Target, a nonstructural protein from an unclassified member of the Microviridae (the chain shown may be one domain of it): MAQLLMAYQMRDVRNDVTFDPFFCFSDGEAKRRIRTLLACPQGSNAFCSHPTEFELYRVGSYDRCKVGFDSCVPVSLGVLSDL
Starting binder, a nanobody of 120 residues: EVQLVESGGGLVQPGGSLRLSCAASGFTVIGYITAWFRQAPGKEREFVAESEIFRTPKYGASVVGRFTMSRDDSKNTVYLQMNSLRAEDTAVYYCAAIDTILRGRSYDYWGQGTLVTVSS

A model of the two together, with the target as the first chain:
């Protein structure tokens, strides 16, 4: 049956750069995924090095059983360090 | 905690088939790039297959046309269907994963491996 995916983007607030969207089933899952990203056991990444410089947004949804993408006015979920 | 657990390895005759499973916990596979690698004794680890949402799977040259990677999001599991197996496919097979946000980097998470032996 249909599965609704929520779409998210991170933004580098300091450099005004927006990253490619990614998908989760909910805001809660998206936040947990970011916390895992910040605690990654191997290698470093820009997010865990500078978690105060990125902000997470929900930007729409995608129903895999429909044609099209439902965008929304971006909703800030907060700076990564506060999630 | 993120974990990957491979299963389905075993002894199989040349020309046979085997399906490997990689059960994931601590993350949902839909948000991750998942891959299979293999390592035969005395050889370097070899890329086998990679899967990502919204993209067709990629395969190593030695296995293309014989192996098929698939996902079952409801079981949070990825599979490797191995057909037309040959002796050179004998190896320990590893499942690996990385968050799609970090695409292009080395895989962060690895399973313990499952042994596949192709022998008469």

Residues are numbered sequentially along each chain as shown, not by an antibody scheme. The structures here were computed, and the labels for better or worse binding rest on interface scores taken from those predicted structures, not on measurements.

The site on the target combined greasy and charged surface. Leu5, Met10, Phe22, Phe23, Leu37, Phe47 and Tyr62 offered hydrophobic or aromatic contacts; Glu29, Arg32, Arg33 and Arg64 brought charge; and a loop from Pro41 to Asn45 was mostly polar. In the starting model, the nanobody's first loop (CDR1) placed Thr28 in a hydrogen bond with target Glu29, Ile30 against Leu5 and Phe25, and the backbone of Gly31 in a hydrogen bond with Arg33. From CDR2, Phe54 packed on Phe23 and Tyr62. From CDR3, Asp99 formed a salt bridge with Arg33, Thr100 hydrogen-bonded to the same arginine, Ile101 and Leu102 covered the greasy patch around Leu37, and Arg105 reached Ser44 and Asn45. Framework residue Asp73 paired with Arg64.

The first candidate carried Gly31→Pro, in CDR1. It was predicted to bind much worse, and the starting design remained the working design. Gly31 had held Arg33 through its backbone; with proline there, the model no longer settled on a trustworthy placement of the binder. Proline is rigid, and a likely reason is that the loop could not keep the shape the glycine had allowed.

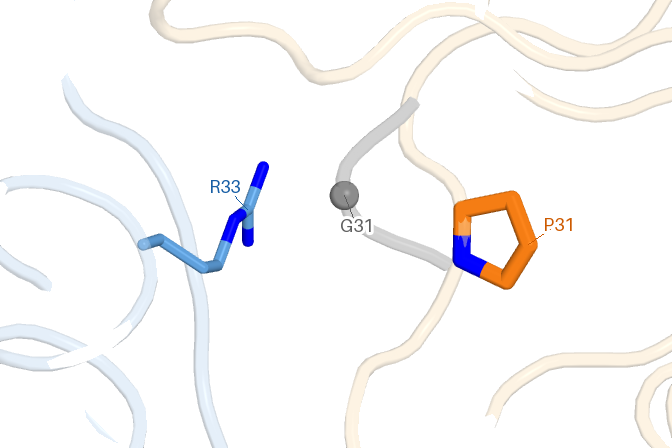
Close-up of Gly31→Pro, with the old side chain in gray, the new one in orange and target residue Arg33 in blue. Only one of the repeated predictions is pictured each time, with dashes for its possible hydrogen bonds; the text goes by what most predictions agree on, which may be fewer bonds.

The next candidate combined two replacements, Ile30→Val in CDR1 and Asp108→Ala in CDR3. It was more likely to bind, by the model, and both changes were carried into the working design. Val30 packed on Leu5 and Phe25 just as isoleucine had, and residue 108 had no lasting contact with the target before or after. Asp99 lost its packing on Arg33 and Leu37 but kept its salt bridge. The contacts do not explain the gain, and the pair cannot be separated.

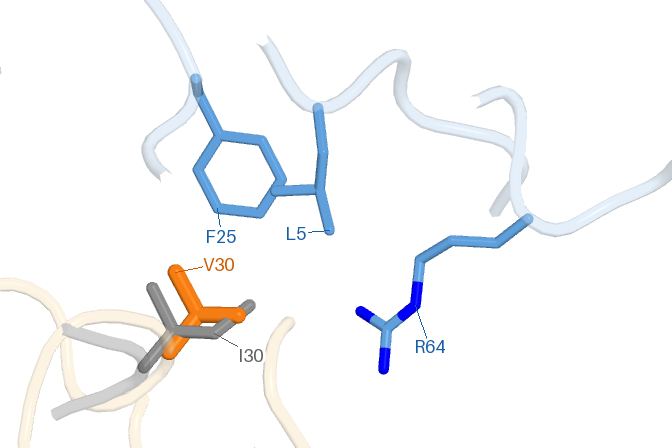
Close-up of Ile30→Val, with target residues Leu5, Phe25 and Arg64.

Another pair followed: Val30→Ile, restoring the original residue, and Ile101→Trp in CDR3. This candidate ranked lower, so Val30 and Ile101 stayed. Ile101 had sat among Met10, Phe22, Leu37 and Phe47. Trp101 lay instead against Arg14, Ala46, His50 and Glu53, with a backbone hydrogen bond to Arg14, while Ile30 moved to Leu37; the whole binder had adopted a different pose. Tryptophan is much larger than isoleucine and may not have fitted the old greasy site, though the shared trial leaves each replacement's part open.

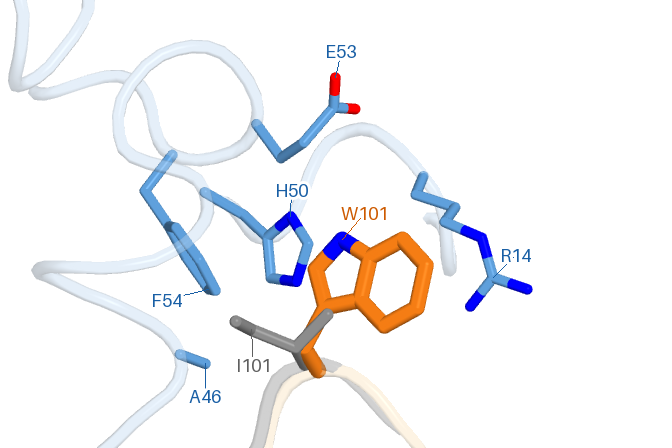
Close-up of Ile101→Trp, the old binder laid onto the new pose, with target residues Arg14, Ala46, His50, Glu53 and Phe54.

The replacement Leu102→Ser, in CDR3, was then tried alone. Predicted binding was weaker, and the working design did not change. Leu102 had packed on Leu37 and Asn45, whereas Ser102 kept no lasting contact and the binder settled in another pose. Serine is small and polar, so it probably could not replace the hydrophobic contact with Leu37.

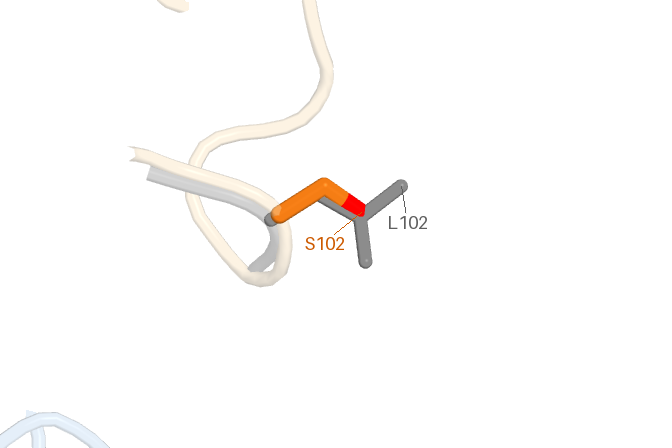
Close-up of Leu102→Ser, the old binder laid onto the new pose; no target residue is close enough to be drawn.

In CDR2, Phe54→Val was tested next. The candidate was predicted to bind worse, and Phe54 was retained. The phenylalanine had packed on both Phe23 and Tyr62; valine still met Phe23 but lost Tyr62. Neighbouring Ile53 gained packing on Arg64, which did not make up the difference. Valine is smaller and has no aromatic ring, a plausible reason for the loss.

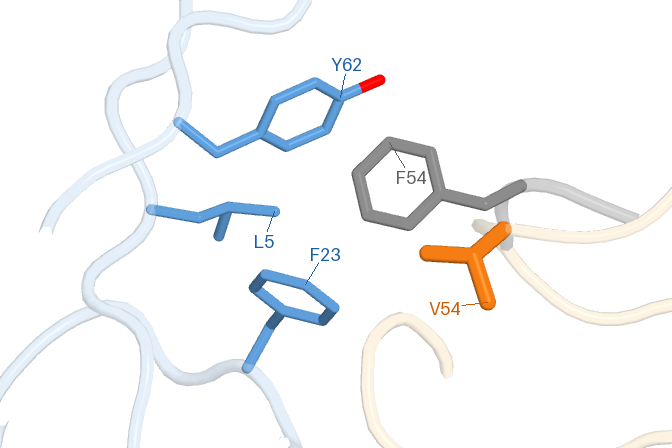
Close-up of Phe54→Val, with target residues Leu5, Phe23 and Tyr62.

The same position then received Phe54→Pro. The model expected this candidate to be far less likely to bind, and the working design again kept its phenylalanine. Pro54 held neither Phe23 nor Tyr62, and the pose shifted. Thr28 lost its packing on Phe25, and Val30 lost both Leu5 and Phe25, although Asp99 regained packing on Arg33 and Leu37. The likeliest reading is that a small, rigid residue could not supply the broad aromatic contact.

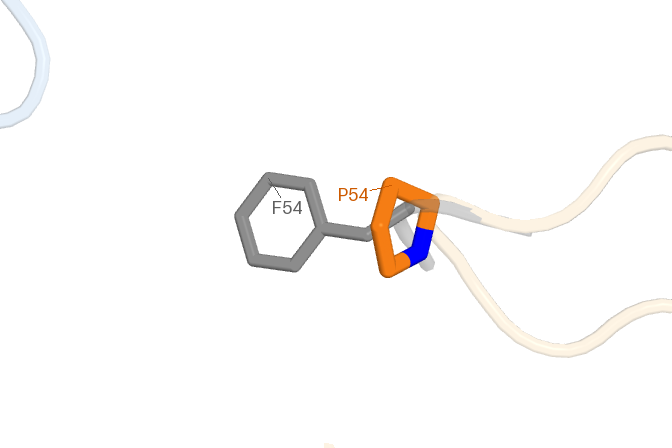
Close-up of Phe54→Pro, the old binder laid onto the new pose; no target residue is close enough to be drawn.

Position 102 was revisited with Leu102→His. This replacement was predicted to diminish binding, and Leu102 stayed in place. As with serine, the contacts to Leu37 and Asn45 disappeared and the pose changed. Histidine is larger than serine but still polar, which suggests that size alone does not satisfy this spot.

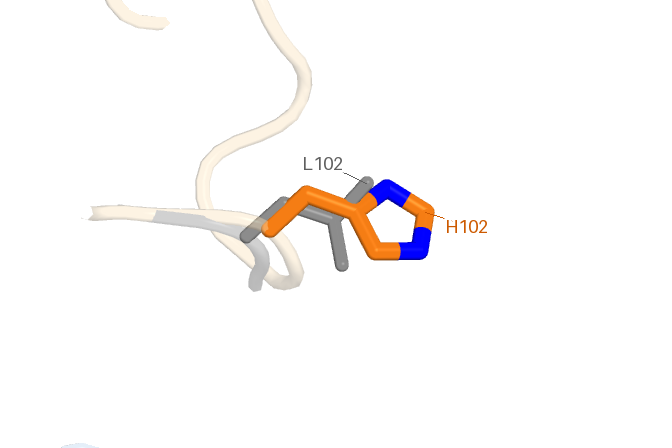
Close-up of Leu102→His, the old binder laid onto the new pose; no target residue is close enough to be drawn.

The next candidate had Gly31→Arg. It ranked far lower, and the working design was left alone. The backbone hydrogen bond from Gly31 to Arg33 could no longer be relied on, because the model gave no dependable placement for the complex. Arginine put a long, positively charged side chain where there had been none, close to an arginine of the target; crowding and like charge may both have counted against it.

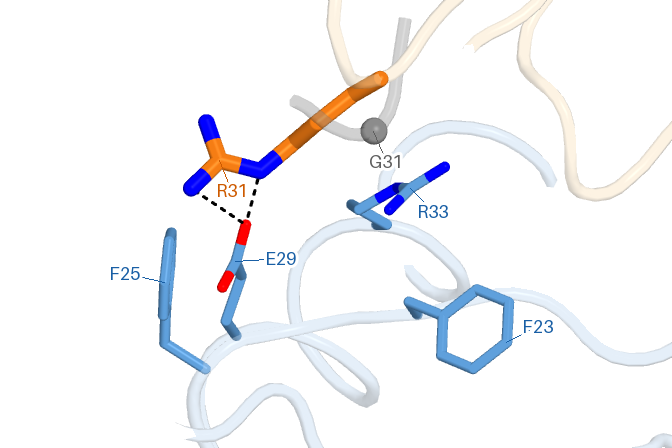
Close-up of Gly31→Arg, with target residues Phe23, Phe25, Glu29 and Arg33.

Arg105→Phe, in CDR3, came next. Its predicted binding was stronger, and Phe105 joined the working design. Arg105 had used its side chain to hydrogen-bond to the backbone of Ser44 and had packed on Asn45. Phe105 gave up both and packed on Gln42, where Ala108 now packed too. The flat, uncharged ring may simply have suited contact with Gln42 better than a charged chain did.

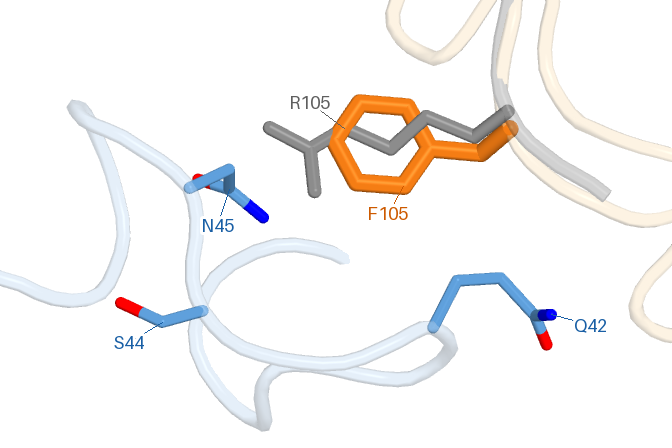
Close-up of Arg105→Phe, with target residues Gln42, Ser44 and Asn45.

Back in CDR1, the candidate Thr28→Glu was predicted to boost binding, and Glu28 was carried forward. Thr28 had packed on Phe25 and hydrogen-bonded to Glu29. Glu28 kept the Phe25 packing, added a side-chain hydrogen bond to that residue's backbone, and met Glu29 through packing and a backbone hydrogen bond. Nearby, the backbone of Gly26 and the side chain of Tyr32 each gained a hydrogen bond to Arg32. Glu28 also sat close to the like charge of Glu29, a cost that the added hydrogen bonds presumably outweighed.

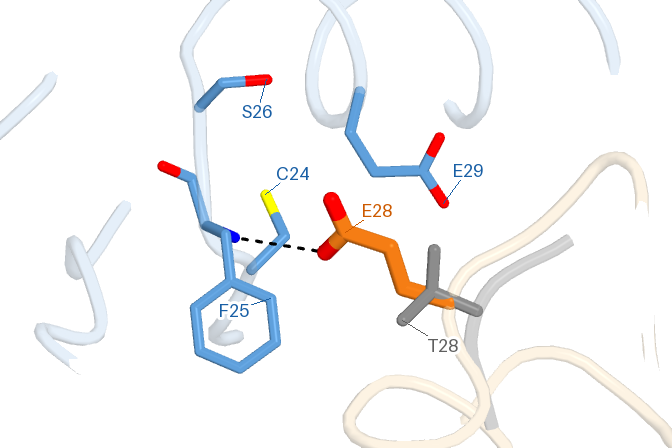
Close-up of Thr28→Glu, with target residues Cys24, Phe25, Ser26 and Glu29.

Asp99→Ser, in CDR3, was the following replacement. The candidate was predicted to bind far worse, and Asp99 remained. Its salt bridge with Arg33 had been a direct pairing of opposite charges. Serine carries no charge and cannot form one, and the model lost confidence in how the two proteins fitted together.

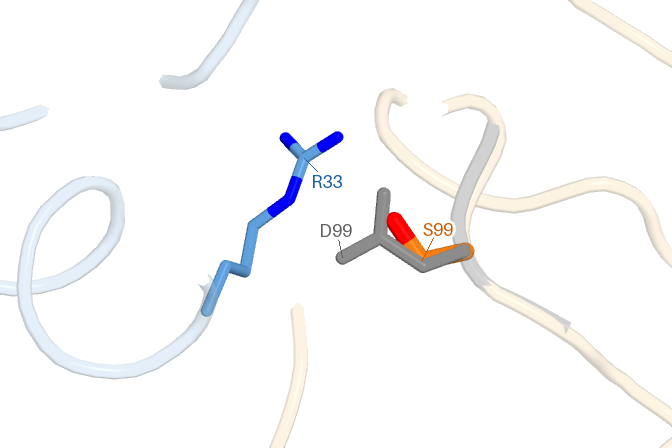
Close-up of Asp99→Ser, the variant laid onto the earlier design's pose, with target residue Arg33.

Gly26→Lys, at the start of CDR1, left predicted binding about level, and the working design kept its glycine. The backbone hydrogen bond from Gly26 to Arg32 was lost, and Lys26 made only marginal contact with that arginine. Both side chains are positive, so little attraction would be expected; the even result suggests that the lost bond had contributed little.

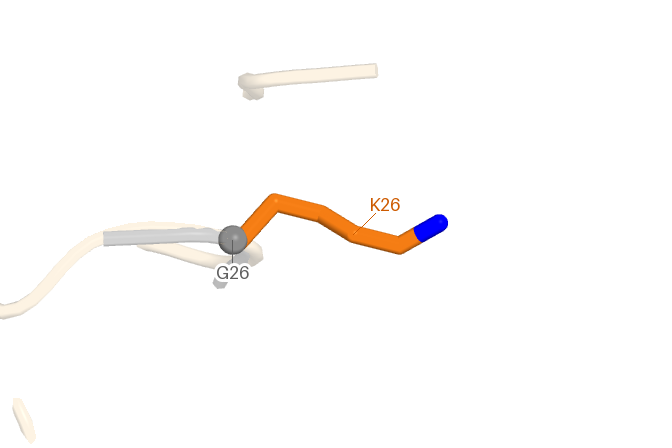
Close-up of Gly26→Lys; no target residue is close enough to be drawn.

Two replacements were then made together, Phe54→Tyr in CDR2 and Phe105→Ala in CDR3. The candidate was much less likely to bind, by the model, and both phenylalanines stayed. They had packed on Phe23 and Tyr62, and on Gln42, respectively. No reliable pose emerged, so new contacts could not be read. Alanine removes the ring at 105 while tyrosine keeps one at 54, but the trial cannot say which change did the harm.

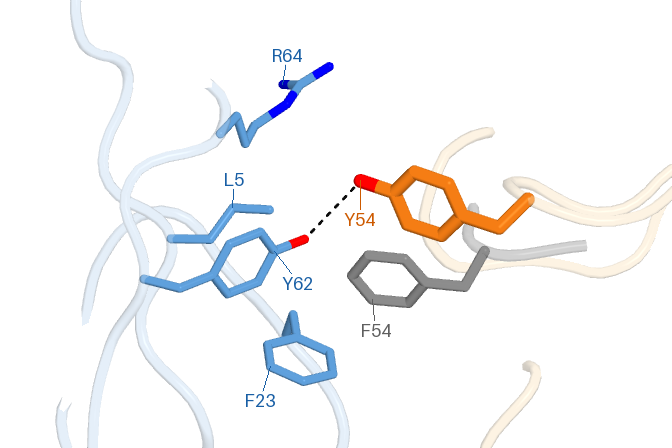
Close-up of Phe54→Tyr, with target residues Leu5, Phe23, Tyr62 and Arg64.

Ser106→Lys, in CDR3, ranked about equal to the working design and was not adopted. Ser106 had hydrogen-bonded to Gln42 through both its backbone and its side chain; Lys106 kept only the backbone bond. That surviving bond may be the more useful part of the contact.

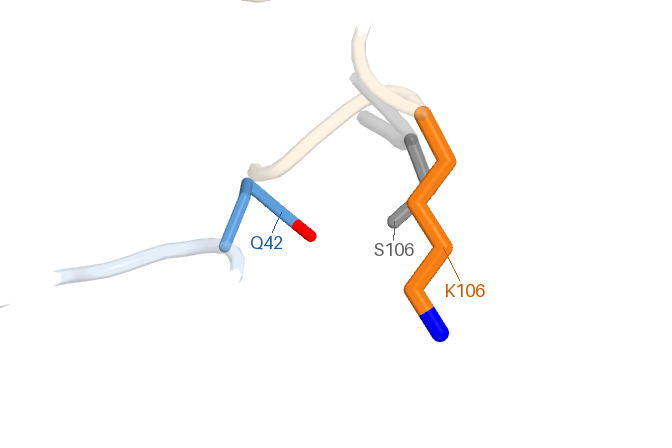
Close-up of Ser106→Lys, with target residue Gln42.

The next pair was Gly31→Gln with Phe54→Trp. Predicted binding was far weaker, and neither was kept. Gln31 preserved the backbone hydrogen bond to Arg33, packed on that residue and added a hydrogen bond to Glu29. Trp54, however, only grazed Tyr62 and lost Phe23. The pose shifted: Ile101 gained Arg33 and Phe105 gained Asn45, but Gly26 lost Arg32 and Glu28 lost its contacts with Phe25. Added bulk at either position could have forced the shift, and the pair does not show which did.

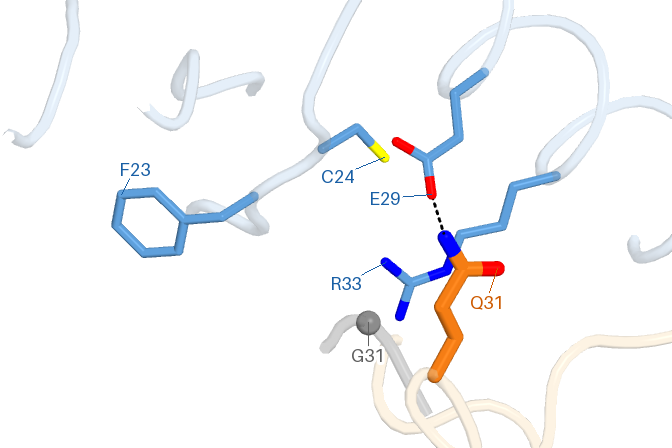
Close-up of Gly31→Gln, with target residues Phe23, Cys24, Glu29 and Arg33.

Phe105→Gly was tested by itself. It ranked lower, and Phe105 stayed. Glycine has no side chain to pack on Gln42, and the neighbours let go as well: Ser106 lost both hydrogen bonds to Gln42, and Ala108 lost its packing there. The ring probably helped to hold this end of CDR3 against the target.

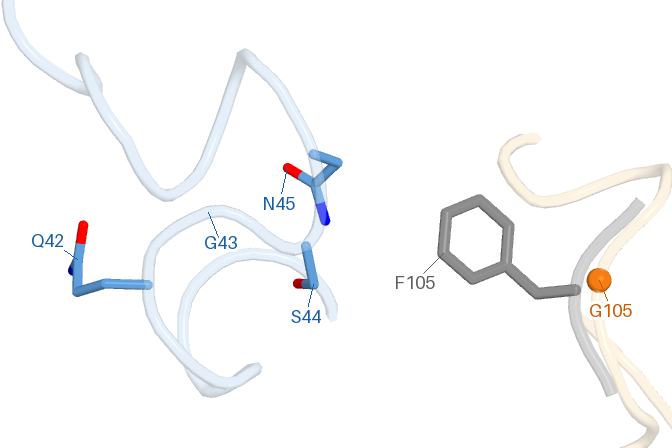
Close-up of Phe105→Gly, with target residues Gln42, Gly43, Ser44 and Asn45.

The best design overall was therefore the working design carrying Thr28→Glu, Ile30→Val, Arg105→Phe and Asp108→Ala. It was predicted to bind far better than the starting nanobody, with a confidently modelled interface.

Final binder: EVQLVESGGGLVQPGGSLRLSCAASGFEVVGYITAWFRQAPGKEREFVAESEIFRTPKYGASVVGRFTMSRDDSKNTVYLQMNSLRAEDTAVYYCAAIDTILRGFSYAYWGQGTLVTVSS

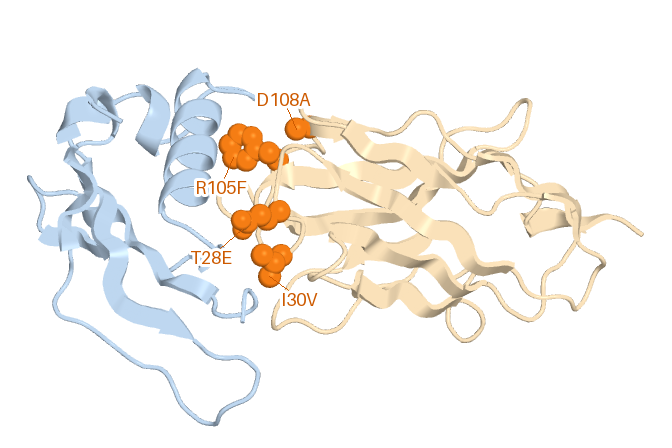
The whole final complex, with the target in pale blue, the binder in pale orange and the side chains that differ from the start as orange spheres.

What does this target want from a binder? The predictions favored a greasy centre framed by well-placed charge and hydrogen bonds. Position 102 needed a hydrophobic side chain for Leu37: leucine served, and polar serine and histidine did not. Position 54 favored phenylalanine against Phe23 and Tyr62; valine and proline each fell short alone, while tyrosine and tryptophan failed only in company with other changes. Isoleucine at 101 suited its greasy surroundings, though the case against tryptophan is similarly shared.

Position 99 called for a negative charge to meet Arg33, and neutral serine was a poor substitute. Position 31 favored glycine: proline and arginine each did badly alone, and glutamine did badly alongside Trp54. At 28, glutamate outranked threonine despite the nearby Glu29. At 105, phenylalanine outranked both arginine and glycine by packing on Gln42. Valine at 30 and alanine at 108 helped as a pair, for reasons the contacts do not reveal.

Positions 26 and 106 tolerated lysine without a clear gain or loss. Asp73, facing Arg64, and Thr100, facing Arg33, kept their roles but were never varied, so their importance remains an assumption. The predictions advise against polar residues at 102, loss of the aromatic ring at 54, loss of the charge at 99, and side chains or rigidity at 31.